# Substitutions in a nanobody against Burkholderia CdiI-2

The nanobody covered a largely hydrophobic strand of the Burkholderia immunity protein CdiI-2, together with the loops and helices around it. All structures and effects on binding were computed with a model, not measured.

Target sequence: MAIDLFCYLSIDRGAAESDLNKIRSNHSELFEGKFLISPVRDADFSLKEIAAEHGLVAESFFLVSLNDKNSADLIPIVSKILVDGFNGGAILILQDNEYRR

Starting nanobody: QVQLQESGGGLVQAGGSLRLSCAASGRTSILLEYGWYRQAPGKEREFVATINLIGKTDYADSVKGRFTISRDNAKNTVYLQMNSLKPEDTAVYYCAARRGLIIGGSREPEDYDYWGQGTQVTVSS

Here is the predicted structure of the unmutated complex.
């Protein structure tokens, strides 16, 4: 089972990485084996187009991937932690983004 | 950093109409979705309608065809037009807004970051 959270943010890459590092530290039980977080990157044209379909002007992006298949039931909890953990901007999360299809 | 203020509640006869307004102020540029919720005495707060930044709407089954959510971007205001009102629509109506949106996710009250104080709607028989 491959499940990904595609996370689009209205804040820049540096601010997003700073907040994300705090989230990792506060929830190490999730992010030290159960879920993998990509580096934050600047949103390119394709990522900006996808986010715009949902009303977000994205500046940055990262991916969270399920790493331990037995932790799939934690995805709603991880999603809420991510939504709650970023300061100063909007966040859009797509689960099972069409990019996988 | 975001404030929401409802208005337009009141007493109305069954079959009547009412238009609720929700004025948003503060850092409204971070909001991705607005919603209306309601709570009748002794009941849980329940979903009524949502509208996102691009104008897509959703409604509870109990209000489909009777209620319309809309927004005026120039005024930072969201509206709920309530037609064909029933005594069962009697409740306190709350405006809500969220800065985080999970596509395919829930629209539970816990998912909203900002709430208004509520406005009473009473529908008499």
């Amino acid at each position: 089972m491959a499940i990904d959270l595609f996370c689009y943010l209205s804040i820049d890459r540096g601010a997003a990485e700073s907040d994300l590092n705090k989230i990792r530290s506060n929830h190490s039980e999730l992010f030290e084996g159960k879920f993998l977080i990509s580096p934050v990157r600047d949103a390119d044209f394709s990522l900006k187009e996808i986010a715009a379909e949902h009303g977000l002007v994205a500046e940055s992006f990262f991916l969270v991937s399920l790493n331990d298949k037995n932790s799939a039931d934690l995805i709603p909890i991880v999603s809420k932690i991510l939504v709650d953990g970023f300061n100063g901007g909007a966040i859009l999360i797509l689960q099972d983004n069409e990019y996988r299809r | 950093q975001v404030q929401l203020q409802e208005s337009g509640g009141g007493l109305v006869q069954a079959g009547g109409s009412l238009r609720l307004s929700c004025a948003a102020s503060g850092r409204t540029s971070i909001l991705l979705e607005y919603g209306w919720y309601r709570q009748a005495p002794g009941k849980e707060r329940e979903f009524v309608a949502t509208i996102n930044l691009i104008g897509k709407t959703d409604y509870a089954d109990s209000v489909k065809g009777r209620f319309t959510i809309s927004r005026d971007n120039a005024k930072n205001t969201v509206y709920l037009q309530m037609n064909s009102l029933k005594p069962e629509d009697t409740a306190v109506y709350y405006c809500a807004a969220r800065r985080g949106l999970i596509i395919g996710g829930s629209r539970e009250p816990e998912d909203y970051d900002y709430w208004g104080q509520g406005t009473q709607v009473t529908v008499s028989s």

Numbering is sequential along each chain and follows no antibody scheme. The target's strand included Ile91 to Leu94 and was preceded by a loop containing Gly88 and Gly89. Nearby lay its Glu53 to Leu56 segment and a helix bearing Ser79, Lys80 and Val83. Of the nanobody's binding loops, CDR3 paired with the strand, while CDR1 and CDR2 met the adjoining surface. Each variant was built on the best design so far, termed the incumbent.

## Serine in place of Ile54

Ile54 of CDR2 rested against the target's His54. What happened to predicted binding with serine here was that it rose, and the variant became the incumbent. Ser54 kept that contact and added a hydrogen bond to the backbone of target Glu53, which probably explained the gain.

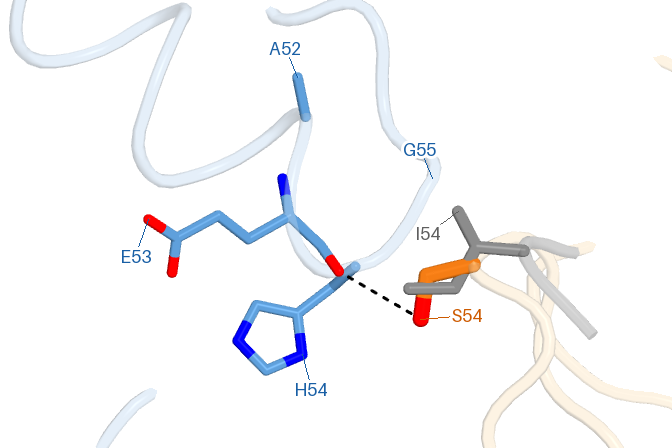
Serine (orange) in place of Ile54 (gray), with target residues Ala52 to Gly55 in blue. Dashes in these pictures mark polar contacts in a single prediction; the discussion ignores those that don't recur across predictions.

## Phenylalanine in place of Ile103

Ile103 of CDR3 touched the target's His54, Leu92 and Leu94 and paired its backbone with target Ile93. Against the incumbent, the phenylalanine variant lost heavily on predicted affinity. No reliable complex was obtained; the rigid ring may have been too bulky for a site that suited a branched aliphatic chain.

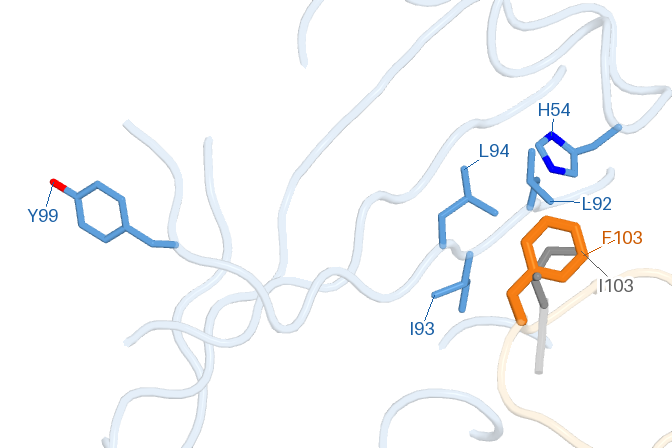
Phenylalanine in place of Ile103, with target His54, Leu92, Ile93 and Leu94.

## Glutamate in place of Pro109

Pro109 of CDR3 had no consistent contact with the target. The net result with glutamate was poorer predicted binding. Glu109 also stayed off the target, while the binder's Ile103 lost contact with target Leu92, met Glu98 and formed a backbone hydrogen bond with Gln95. Proline may have helped hold the loop in shape.

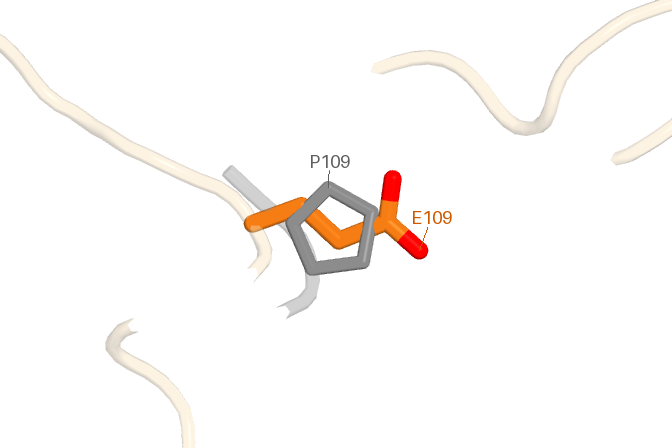
Glutamate in place of Pro109, with no target residue near enough to be drawn.

## Glutamate in place of Ile102

Ile102 of CDR3 lay against the target's Ser79, Val83 and Ile93, between helix and strand. Under the glutamate substitution, computed affinity fell sharply. The nanobody could not be placed with confidence, plausibly because burying a charge in this mostly nonpolar groove was costly.

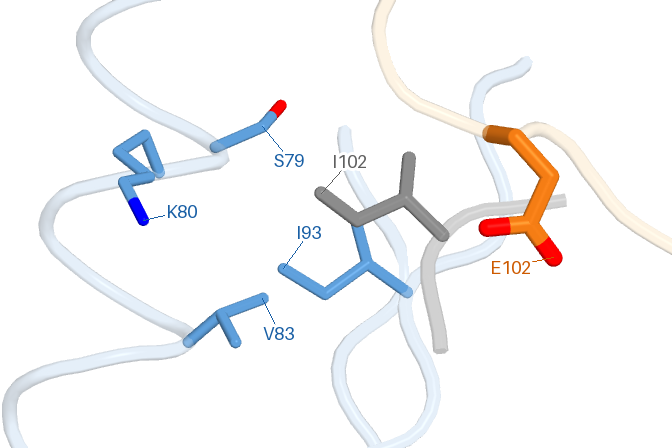
Glutamate in place of Ile102, with target Ser79, Lys80, Val83 and Ile93.

## Leucine in place of Gly100

Gly100 of CDR3 only grazed the target's Val83 and Ile91. Grafting leucine onto the incumbent here greatly loosened its modelled grip on the target. No dependable binding arrangement emerged. Light contact need not mean spare room, and a side chain may have crowded the paired strands.

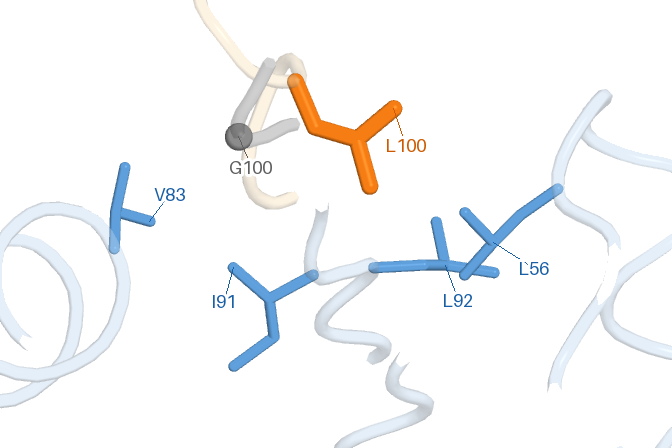
Leucine in place of Gly100, with target Leu56, Val83, Ile91 and Leu92.

## Proline in place of Gly100

The same glycine, beside the target's Val83 and Ile91, was next changed to proline. The model suggested that this severely hindered recognition of the target, and the bound geometry was uncertain. Together with the leucine result, this pointed to a need for glycine's small size or its backbone freedom.

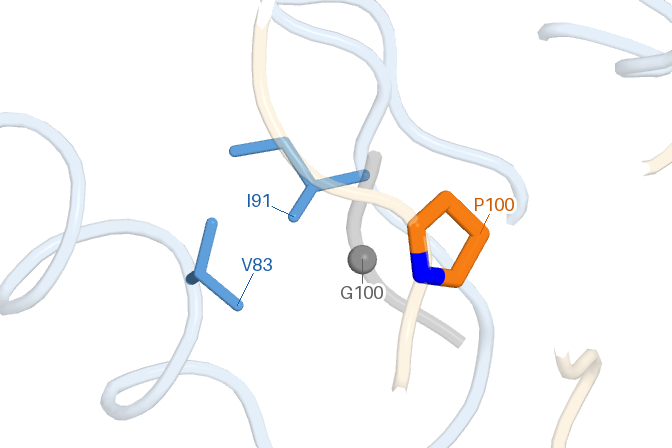
Proline in place of Gly100, with target Val83 and Ile91.

## Serine in place of Ile30 and aspartate in place of Ser54

Ile30 of CDR1 covered the target's Gly89, while the binder's Ser54 touched target His54 and bonded to the backbone of Glu53. With serine and aspartate at these respective positions, predicted binding dropped steeply. The complex could not be modelled reliably. Lost nonpolar contact or a new negative charge near target Glu53 could each have contributed.

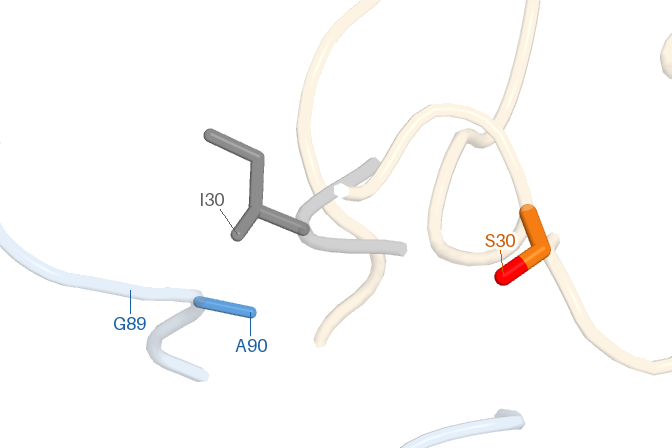
Serine in place of Ile30, laid onto the earlier design's pose, with target Gly89 and Ala90.

## Serine in place of Leu53 and alanine in place of Leu101

Leu53 of CDR2 touched the target's Gly55. Leu101 of CDR3 leaned on target Leu92 and paired its backbone with Ile91 and Ile93. The variant with Ser53 and Ala101 lost to the incumbent by a wide margin on predicted affinity, and its placement was doubtful. Alanine may have left the strand pairing poorly shielded, but its effect was not isolated.

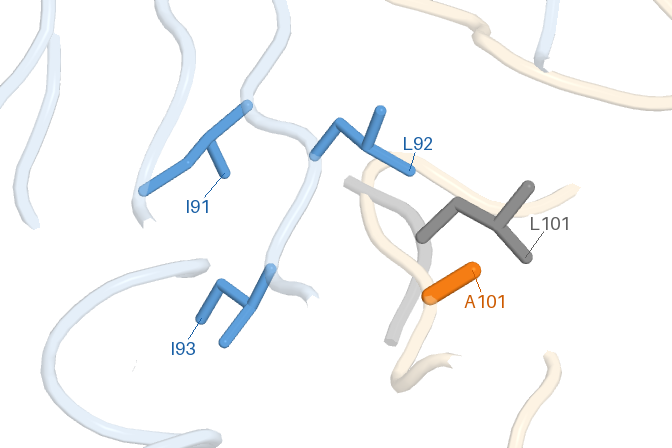
Alanine in place of Leu101, with target Ile91, Leu92 and Ile93.

## Glycine in place of Asp111

Asp111 of CDR3 made only marginal contact with the target's Lys80. The outcome with glycine was much poorer predicted binding, with no well-defined complex. So slight a contact did not readily explain the loss, although weaker attraction to the lysine or a more flexible loop might have mattered.

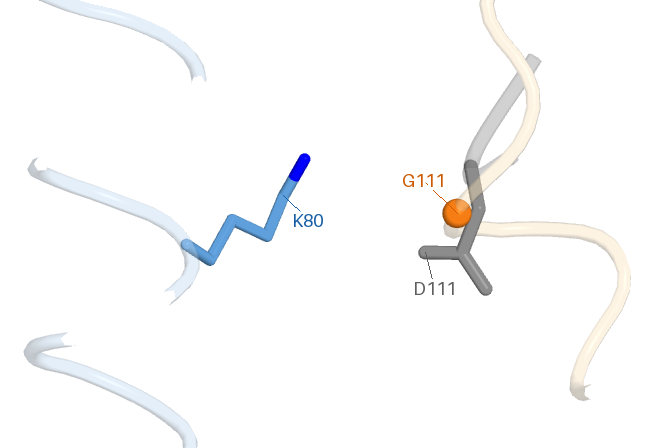
Glycine in place of Asp111, with target Lys80.

## Serine in place of Arg27 and aspartate in place of Asn52

Arg27 of CDR1 hydrogen-bonded to the backbone of the target's Gly88, whereas Asn52 of CDR2 had no persistent target contact. Under the paired change to Ser27 and Asp52, computed affinity went up, and both were carried forward. Neither new residue engaged the target steadily, and the binder's Asp113 now lay near the like-charged target Asp84. The contacts did not explain the gain, and neither substitution could be credited alone.

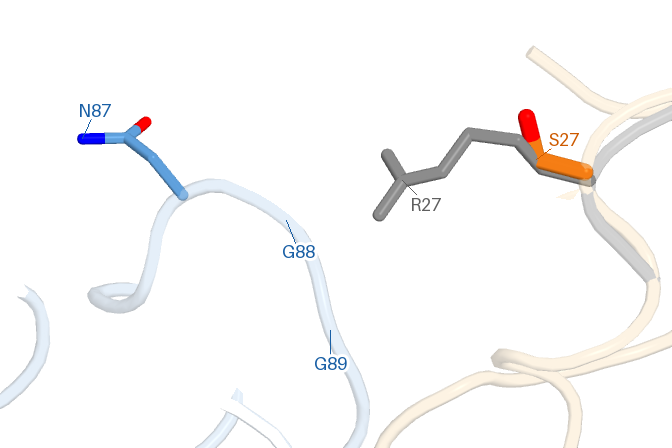
Serine in place of Arg27, with target Asn87, Gly88 and Gly89.

## Glycine in place of Leu53

Leu53 of CDR2 still sat against the target's Gly55. Introducing glycine into the incumbent improved its modelled grip, and this variant took its place. Gly53 merely brushed target His54 and Gly55, and the binder's Ser54 no longer rested on the histidine. Since contact decreased, the benefit may have come from a more relaxed CDR2 backbone.

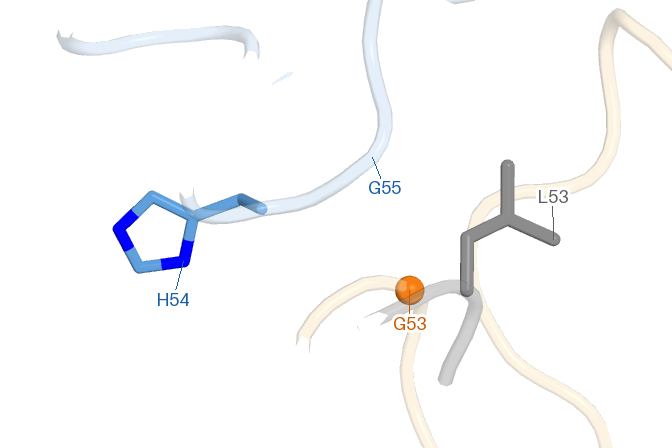
Glycine in place of Leu53, with target His54 and Gly55.

## Tyrosine in place of Ile103

In the new incumbent, Ile103 still contacted the target's His54, Leu92 and Leu94. The model suggested that tyrosine strongly hindered recognition. Tyr103 kept the backbone bond to target Ile93 and the contacts with His54 and Leu94, but not that with Leu92. The binder's Arg99 also lost a hydrogen bond to the backbone of target Gly88. As with phenylalanine, an aromatic ring appeared to fit poorly.

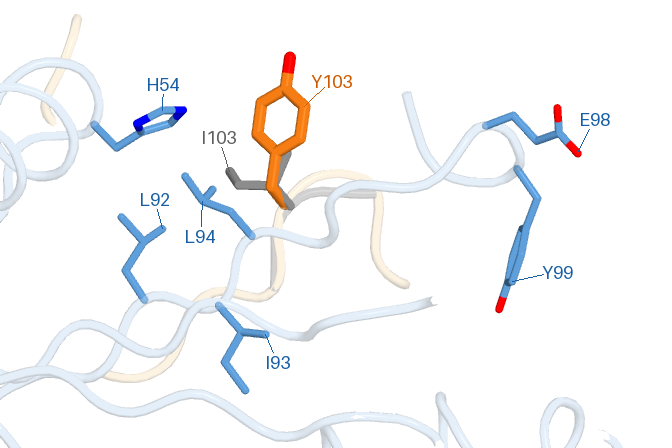
Tyrosine in place of Ile103, with target His54, Leu92, Ile93 and Leu94.

## Threonine in place of Leu32

Leu32 of CDR1 nestled against the target's Leu56, Ala90 and Leu92. What happened to predicted binding with threonine was that it fell far below the incumbent's. No trustworthy complex resulted, and the shorter, more polar side chain probably could not fill this hydrophobic patch.

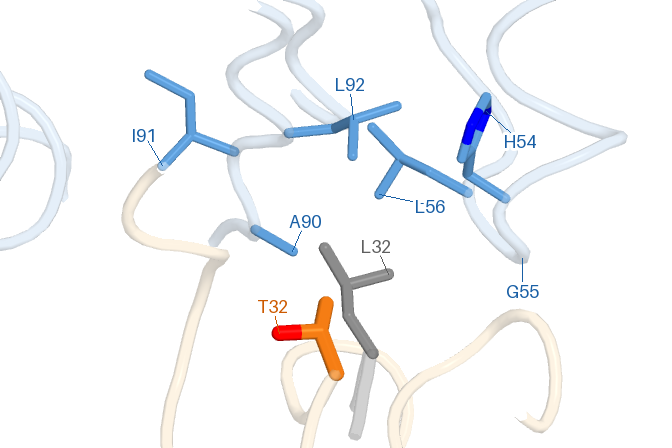
Threonine in place of Leu32, with target residues including Leu56, Ala90 and Leu92.

## Threonine in place of Ile30

Ile30 of CDR1 lay over the target's Gly89. Against the incumbent, the threonine variant lost on predicted affinity. Thr30 retained the contact but presumably covered the glycine less well with its smaller nonpolar surface, a reading consistent with the earlier variant containing Ser30.

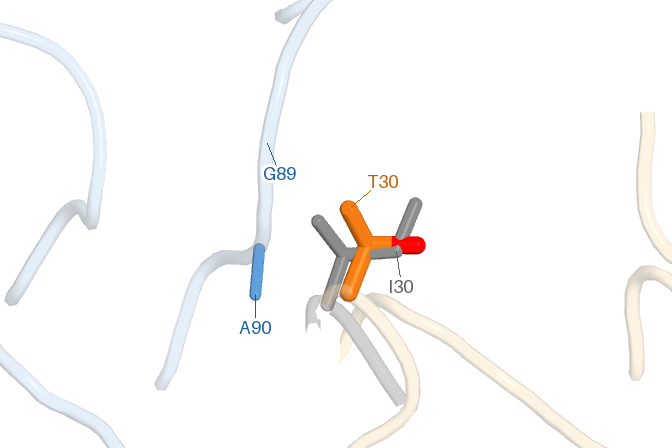
Threonine in place of Ile30, with target Gly89 and Ala90.

## Phenylalanine in place of Leu101 and leucine in place of Ile102

In CDR3, Leu101 paired with the target's strand and touched its Leu92, while Ile102 met target Ser79, Val83 and Ile93. The net result with Phe101 and Leu102 was far poorer predicted binding, and the nanobody's position was unresolved. Both side chains remained hydrophobic, so shape probably mattered, although either substitution could have been responsible.

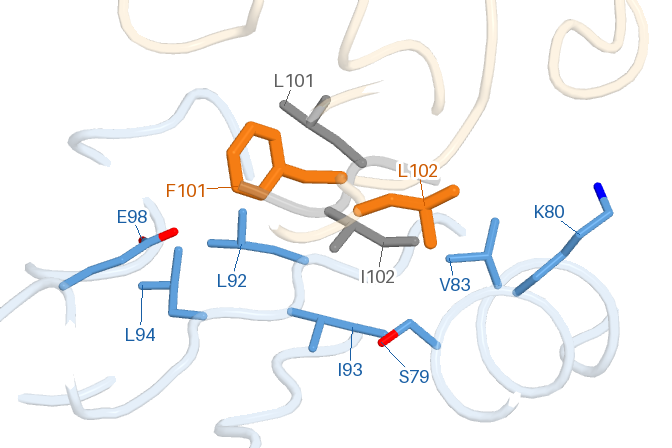
Phenylalanine in place of Leu101 and leucine in place of Ile102, with target Ser79, Val83, Leu92 and Ile93.

## Aspartate in place of Glu110

Glu110 of CDR3 hydrogen-bonded through its backbone to the target's Lys80. Under the aspartate substitution, computed affinity held roughly steady, and the incumbent was retained. Asp110 preserved both the bond and the charge, so side-chain length seemed to matter little.

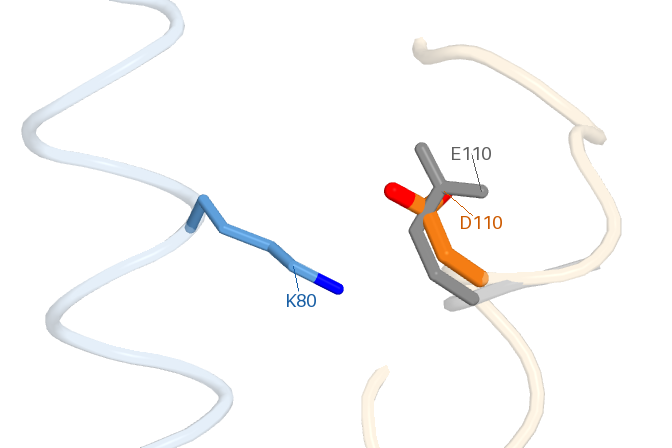
Aspartate in place of Glu110, with target Lys80.

## Serine in place of Arg99 and histidine in place of Ile103

Arg99 of CDR3 hydrogen-bonded to the backbones of the target's Phe86, Gly88 and Gly89, and its own backbone paired with target Ile91. The binder's Ile103 touched target His54, Leu92 and Leu94. Grafting Ser99 and His103 onto the incumbent greatly loosened its predicted grip and left no credible bound structure. Serine likely lacked arginine's reach, and histidine again put a ring at position 103, but the effects were not separated.

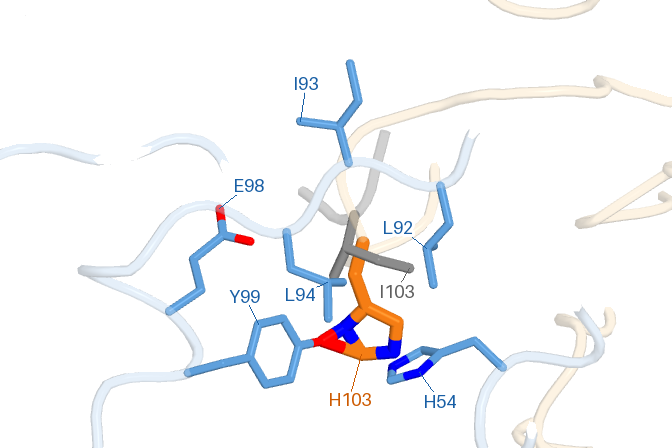
Histidine in place of Ile103, with target His54, Leu92, Ile93 and Leu94.

## The resulting design

Best nanobody overall: QVQLQESGGGLVQAGGSLRLSCAASGSTSILLEYGWYRQAPGKEREFVATIDGSGKTDYADSVKGRFTISRDNAKNTVYLQMNSLKPEDTAVYYCAARRGLIIGGSREPEDYDYWGQGTQVTVSS

This design carried serine in place of Arg27, aspartate in place of Asn52, glycine in place of Leu53 and serine in place of Ile54. Its predicted binding was far better than that of the starting nanobody. The interface was modelled with confidence and included a salt bridge between the binder's Asp111 and target Lys80.

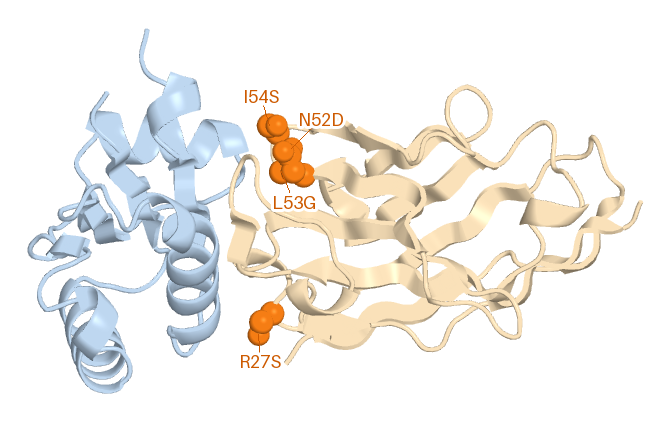
The whole final complex, with the target pale blue, the binder pale orange and side chains that differ from the start as orange spheres.

## What the predictions favored

The predictions favored a CDR3 that paired its backbone with the target's Ile91 and Ile93. Along that stretch, the preferred binder had Arg99 to bond with the target's glycine-containing loop, a glycine at 100, and the branched aliphatic Leu101, Ile102 and Ile103 against the strand and neighboring helices. In CDR1, Ile30 and Leu32 extended the nonpolar contact. Near target Lys80, aspartate was preferred to glycine at binder position 111, while either acidic residue served at 110. CDR2 did best with the small Gly53 and the hydrogen-bonding Ser54, and Ser27 and Asp52 were favored as a pair.

The binder changes to avoid, according to the model, were aromatic rings at 103, a negative charge at 102, leucine or proline at 100, smaller polar side chains at 30 or 32, and glutamate in place of Pro109.